Target, the copper chaperone CopZ from Actinomycetes: MAEKVTLKVLGMDCTGCEQRLGTALRRLEGVSEATADHVTGDLTLRYDPAITTRAALIERVQTAGYEVGGGSGK

Starting antibody Fv (chains numbered sequentially; H: is heavy, L: is light, and target residues have no prefix): VH: EVQLVQSGAEVKKPGSSVKVSCKASGYTFTGGYMHWVRQAPGQGLEWIGEIDTVEGDTKYNQKFKDRATLTVDKSTSTAYMELSSLRSEDTAVYYCARMILLERGLVIFVWGQGTLVTVSS VL: DIQMTQSPSSVSASVGDRVTITCKASQSVGKQVAWYQQKPGKSPKLLIYKVGFLASGVPSRFSDSGSGTDFTLTISSLQPEDFATYFCQQYWTISWTFGGGTKVEIK

Backbone model:
């Protein structure tokens, strides 16, 4: 069953940023939805937890050149 | 200390192809996007396209999409731009350029030194 | 594509002058504008990006302003090394577009 997560992405300030990030995440195995919104900083993902993990999604955002905002409180 | 070093100047005949290389050094090649831009003599700058250095996804200026091919070789930290069916109006300096995101929203734009491609009949 | 209309195309100025260059985008580009200096035979050199973010090693006499569609580059006191061509660039979309350039010449 697909899970939904919304990540806060820092430095996503443009429509080009949305398009690049969405493309990068949709290419990952197990991701069925990736929608970025530069106004809110939200990246909304749907993924199959049997195939990938939240950590892998975060890593891909980072390798695309963006930071994920503090969900852990650290 | 990030550098982009491009291949040397080329003289080409109309109808042929050219492949320009852009080698990155002083920083991790993956993570971000490599852009290609050209400048005809005495003219402004014209964007050709971009390539994702991680997955190889490309976006092209519609003017070039049927003739330009962008690739990356991660093992050599090198990006390539190939332009086919060359014509005299393709005579230009071709630049690779990289937008690198840093912490706290800082950005670096790094440009290669340029590669002159001359197309003469 | 978003057009960047840059003016003037050239400026005749003396050392010490204030020089102002403008770019107008055909639609909003937020603050995603970069300014470059280019000298003959050289690649573009980044001066400022994201409105107000000075690139490393760029003198503080360079500044910019704007948001949305109207952007300005200012050189507060022109120096001999500042005679060059200047370009604006939008990077709001994946498709980068550039202004036509402004040549700053010695009077």

All structures and binding changes described here are a computational model's predictions, not experimental observations.

## Design 1: H:E55Y

H:E55Y is predicted to stabilize the complex and becomes the baseline. In CDR-H2, the glutamate forms a salt bridge with target R27. The tyrosine instead lies against R27 and R60 and hydrogen-bonds to R27 through its backbone, while H:V54 loses contact with R60. Arginine offers a broad surface as well as a charge, and covering it with a ring is probably worth more here than the ion pair.

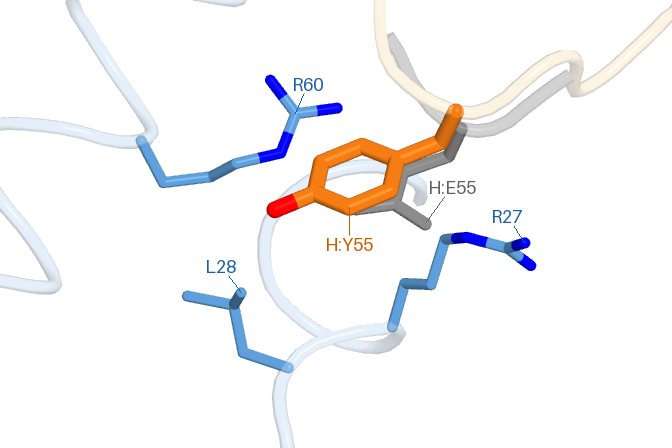
H:E55Y with R27, L28 and R60, showing the old side chain in gray, the new one in orange and target residues in blue. Dashes in these pictures mark polar contacts in a single prediction; only those that persist from model to model count as bonds in the text.

## Design 2: H:Y33D/L:W96Y

Predicted binding is much weaker with H:Y33D/L:W96Y. In the baseline, H:Y33 in CDR-H1 rests against the helical target residue R20, which L:W96 in CDR-L3 only grazes. The variant cannot be placed reliably, so its contacts are unknown. Losing the ring beside R20 is a plausible cause, but the two changes are not separated.

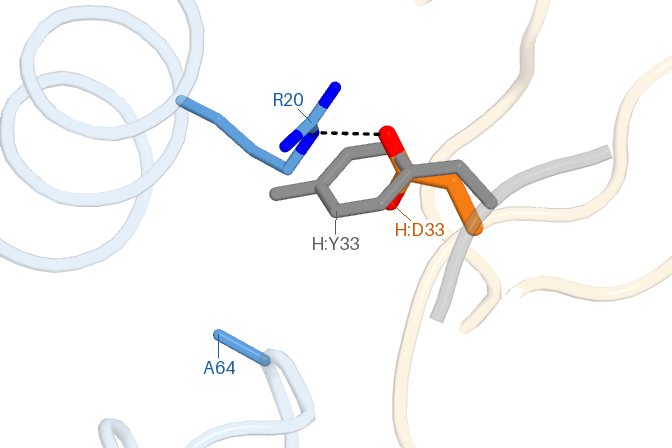
H:Y33D with target R20 and A64.

## Design 3: H:Y33H/H:L101V

The calculation disfavors H:Y33H/H:L101V. Histidine still meets R20, while the shorter valine in CDR-H3 keeps Y66 and trades G65 for G11. L:W92 also loses a hydrogen bond to T15. Either smaller side chain may fill its site less well.

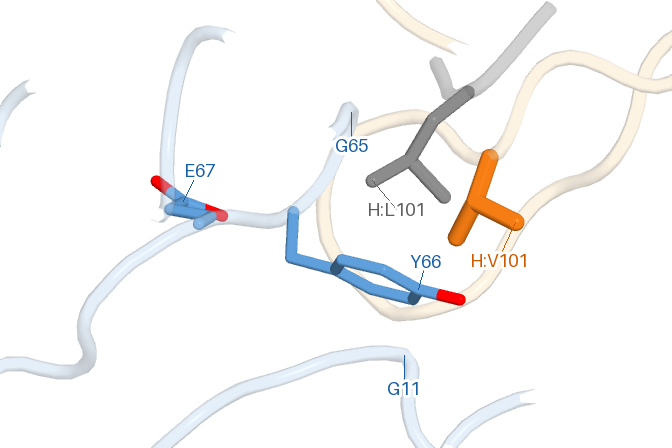
H:L101V with target G11, G65, Y66 and E67.

## Design 4: H:Y33F/H:Y55K

H:Y33F/H:Y55K comes out far behind in the prediction. There is no dependable model of this complex to explain why. Phenylalanine removes a hydroxyl from the ring beside R20, and lysine replaces the ring lying against R27 and R60 with a positive charge, which those arginines may repel.

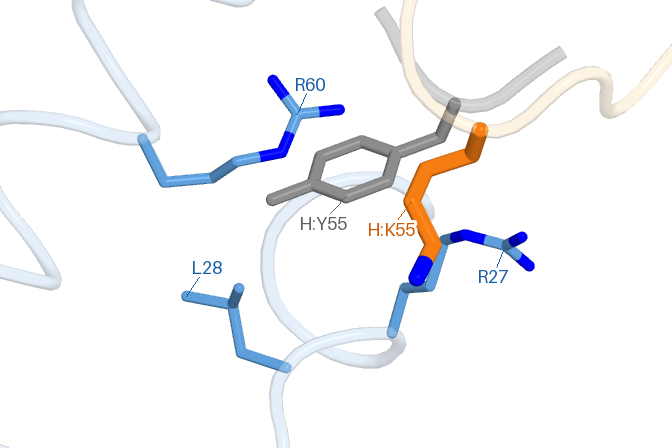
H:Y55K with target R27, L28 and R60, the variant superimposed on the earlier design's pose.

## Design 5: H:D52E/L:W96M

Computed binding goes up with H:D52E/L:W96M, and both changes enter the baseline. The longer acid in CDR-H2 preserves the salt bridge to R60, while methionine gives up the tryptophan's marginal contact with R20. Elsewhere, H:Y55 now reaches L28, H:L106 meets Y66 and L:K50 settles against D13, although L:W92 loses a hydrogen bond to T15. The gain may reflect this broader adjustment of the fit, and neither change can take the credit alone.

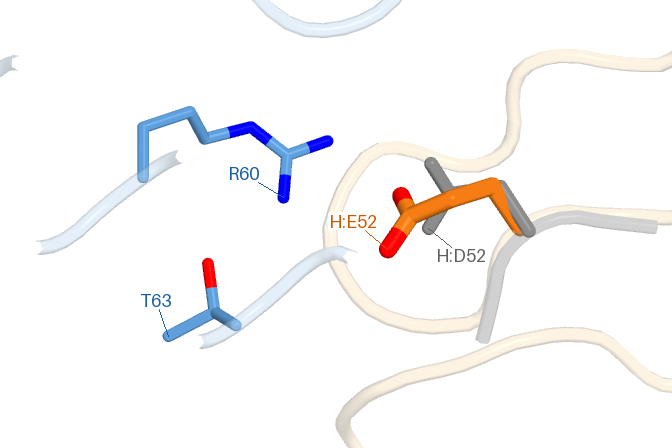
H:D52E with target R60 and T63.

## Design 6: H:L106V

H:L106V is predicted to destabilize the complex, so leucine stays. This CDR-H3 residue leans on Y66 in a target loop, and valine, apparently too short, holds no lasting contact. L:Q32 also loses its close fit to C14, as does L:K50 to D13. A contact between H:L101 and G65 and the restored hydrogen bond from L:W92 to T15 do not seem to compensate.

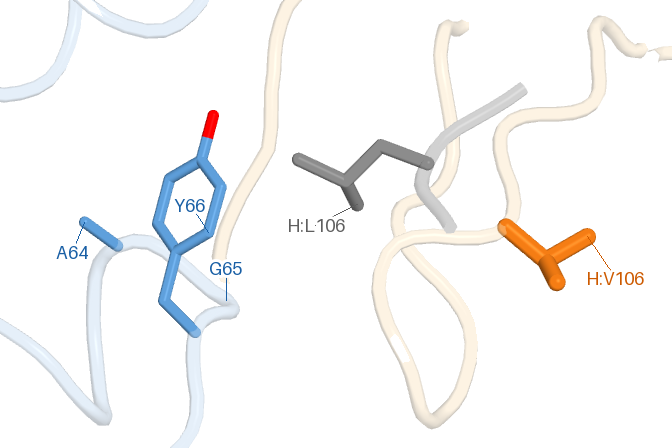
H:L106V with target A64, G65 and Y66.

## Design 7: H:G31A/H:Y33R

H:G31A/H:Y33R is strongly disfavored by the calculation. Alanine, like the glycine before it, only brushes T63. The arginine lies against R20 and hydrogen-bonds to its backbone, but brings two positive charges together, which is the likelier problem. H:Y55 also loses L28, and both H:D57 and H:K59 lose interactions with T23.

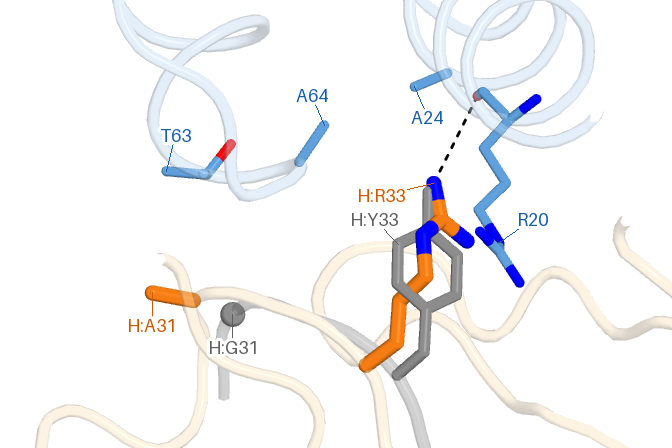
H:Y33R and H:G31A with target R20, A24, T63 and A64.

## Design 8: H:H35Y/H:Y55E

With H:H35Y/H:Y55E, computed binding goes down sharply. The new CDR-H1 tyrosine hydrogen-bonds to R20, which the histidine hardly reaches. Glutamate at H:55, however, keeps only a surface contact with R27, losing L28, R60 and the backbone hydrogen bond. This agrees with the preference for tyrosine in design 1, though the added bulk at H:35 may carry its own cost.

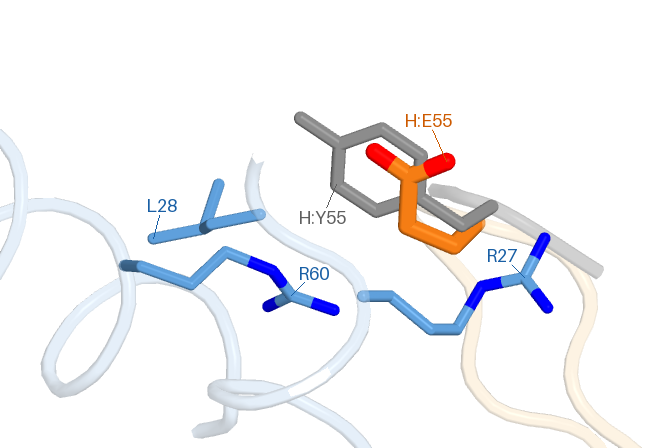
H:Y55E with target R27, L28 and R60.

## Design 9: H:M99E/H:L106I

H:M99E/H:L106I is predicted to destabilize the complex greatly. In CDR-H3, the methionine's contact with R20 becomes a salt bridge, and isoleucine fails to keep the leucine's hold on Y66. H:E50 no longer fits closely against R20, and H:D57 and H:K59 lose interactions with T23. Since R20 already pairs with H:E50, another acid may not repay the cost of shedding its water. Isoleucine's different branching could also contribute.

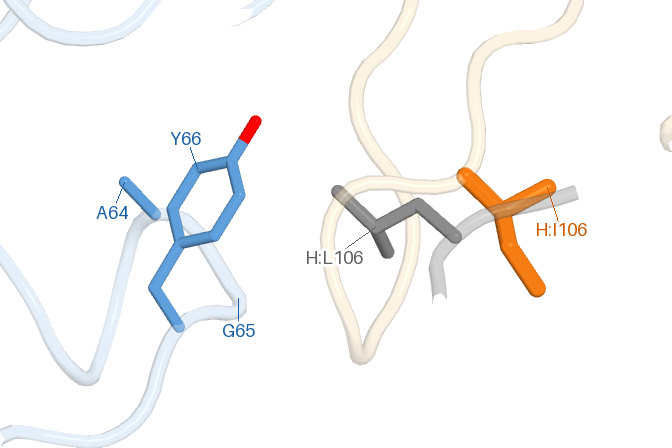
H:L106I with target A64, G65 and Y66.

## Design 10: H:T53I/L:Q32A

H:T53I/L:Q32A comes out ahead in the prediction and is carried forward as the baseline. Neither threonine nor isoleucine at H:53 engages the target consistently, and the CDR-L1 alanine only skims D13 and C14, where glutamine sits snugly. These local contacts do not explain the gain, which may be indirect: H:Y33 acquires a hydrogen bond to the R20 backbone and H:V54 regains R60. Meanwhile, H:Y55 loses L28, and H:D57 and H:K59 lose interactions with T23.

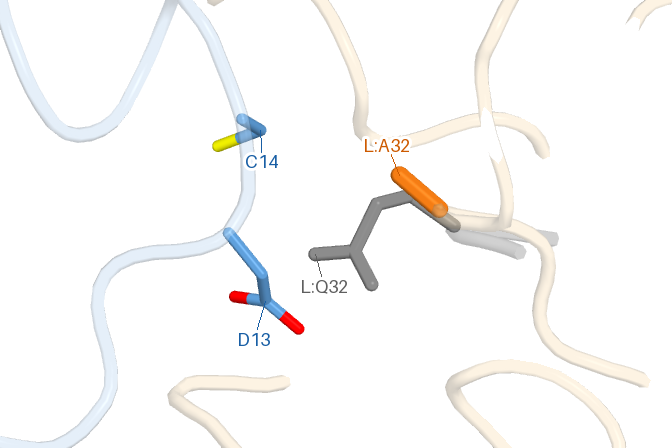
L:Q32A with target D13 and C14.

## Design 11: H:L106V

On the updated baseline, H:L106V gives weaker predicted binding. Leucine now covers both G65 and Y66, whereas valine holds neither, although H:L101 picks up G65. Together with design 6, this suggests that the position needs leucine's reach.

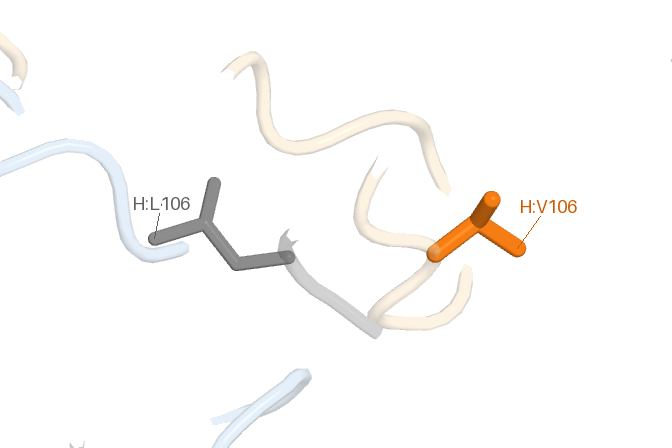
H:L106V, with the old binder superimposed on the new pose and no target residue near enough to draw.

## Design 12: H:F109S/L:F53Y

Computed binding is essentially unchanged by H:F109S/L:F53Y, and the baseline stays. Neither position, in CDR-H3 and CDR-L2 respectively, has a persistent target contact before or after, which probably accounts for the neutral result.

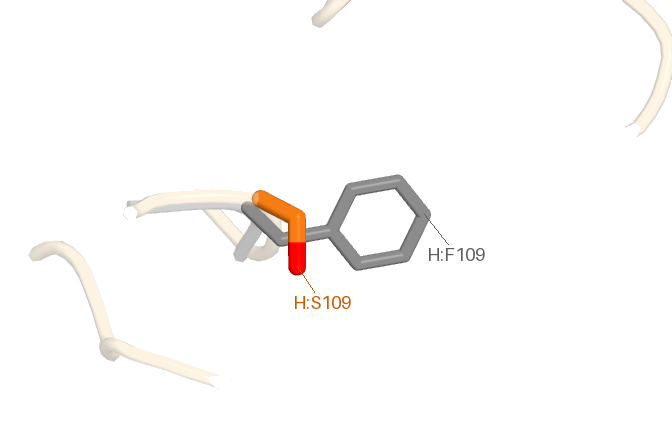
H:F109S, with no target residue near enough to draw.

## Design 13: H:G105R

H:G105R is disfavored by the calculation. The CDR-H3 glycine lightly touches G11 and D13, while arginine finds no stable partner. Its neighbor H:R104 gains close contact and a salt bridge with E67, so the contacts alone do not explain the loss. The loop may depend on glycine's small size or backbone freedom.

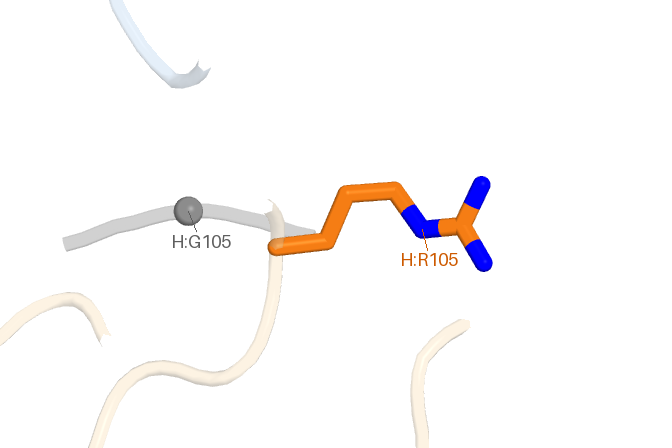
H:G105R, with the old binder superimposed on the new pose and no target residue within drawing range.

## Design 14: H:T30I/L:Y91M

Predicted binding is weaker for H:T30I/L:Y91M. Either residue at H:30 makes only glancing contact with T63. In CDR-L3, methionine keeps the tyrosine's faint contact with C14 but not with D13, and elsewhere H:D57 regains T23. These small shifts offer no clear cause.

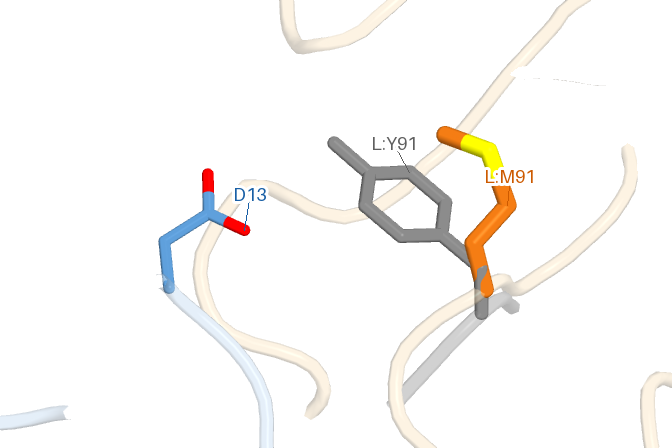
L:Y91M with target D13.

## Design 15: H:M99A

H:M99A comes out behind in the prediction. Methionine lies against R20, and alanine loses that contact. This single change suggests that a long nonpolar side chain helps enclose the arginine, a reading also compatible with design 9.

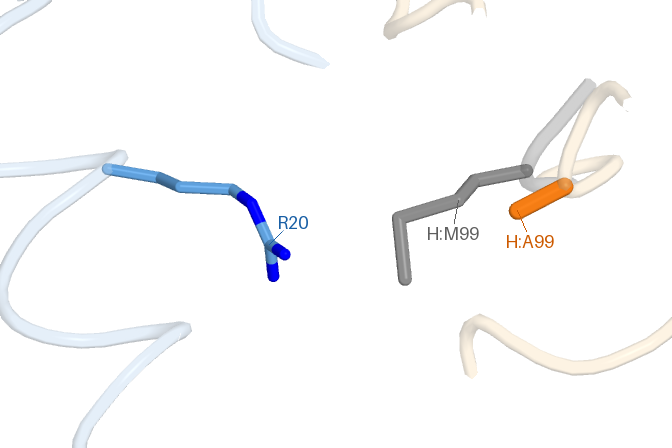
H:M99A with target R20.

## The resulting design

The best of the series is design 10, which carries H:D52E/H:T53I/H:E55Y/L:Q32A/L:W96M. Its predicted binding is much stronger than that of the starting Fv, and its interface is modelled with moderate confidence.

Its sequence is: VH: EVQLVQSGAEVKKPGSSVKVSCKASGYTFTGGYMHWVRQAPGQGLEWIGEIEIVYGDTKYNQKFKDRATLTVDKSTSTAYMELSSLRSEDTAVYYCARMILLERGLVIFVWGQGTLVTVSS VL: DIQMTQSPSSVSASVGDRVTITCKASQSVGKAVAWYQQKPGKSPKLLIYKVGFLASGVPSRFSDSGSGTDFTLTISSLQPEDFATYFCQQYWTISMTFGGGTKVEIK

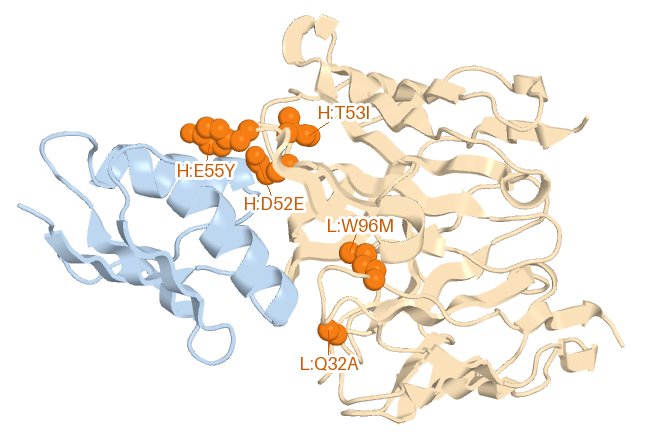
The whole final complex, with the target in pale blue, the binder in pale orange and side chains that differ from the start as orange spheres.

## What CopZ wants from a binder

Around target R20, the predictions favor an acid at H:E50 supported by aromatic and nonpolar side chains at H:Y33, H:M99 and L:I94. Every design replacing H:Y33 falls behind, though each also carries a second change. At R27 and R60, they favor tyrosine over glutamate at H:55, with H:D57 and H:E52 supplying the respective salt bridges and H:V54 adding nonpolar contact.

Along the target loop from G65 to E67, the favored design uses H:L101 and H:L106, with the clearest evidence for leucine at H:106. In the light chain, L:K50 pairs with D13, and L:W92 covers C14, T15 and H38 while its backbone hydrogen-bonds to T15 and G16. The roles of these two residues, like those of H:E50, H:V54, H:D57 and L:I94, rest on modelled contacts alone, since none is varied.

The predictions argue against shortening H:M99 or H:L106 and against arginine in place of H:G105. Less directly, they discourage charged side chains at H:33, H:55 and H:99. An extra salt bridge or hydrogen bond does not guarantee stronger computed binding, especially when close nonpolar contact is lost along the way.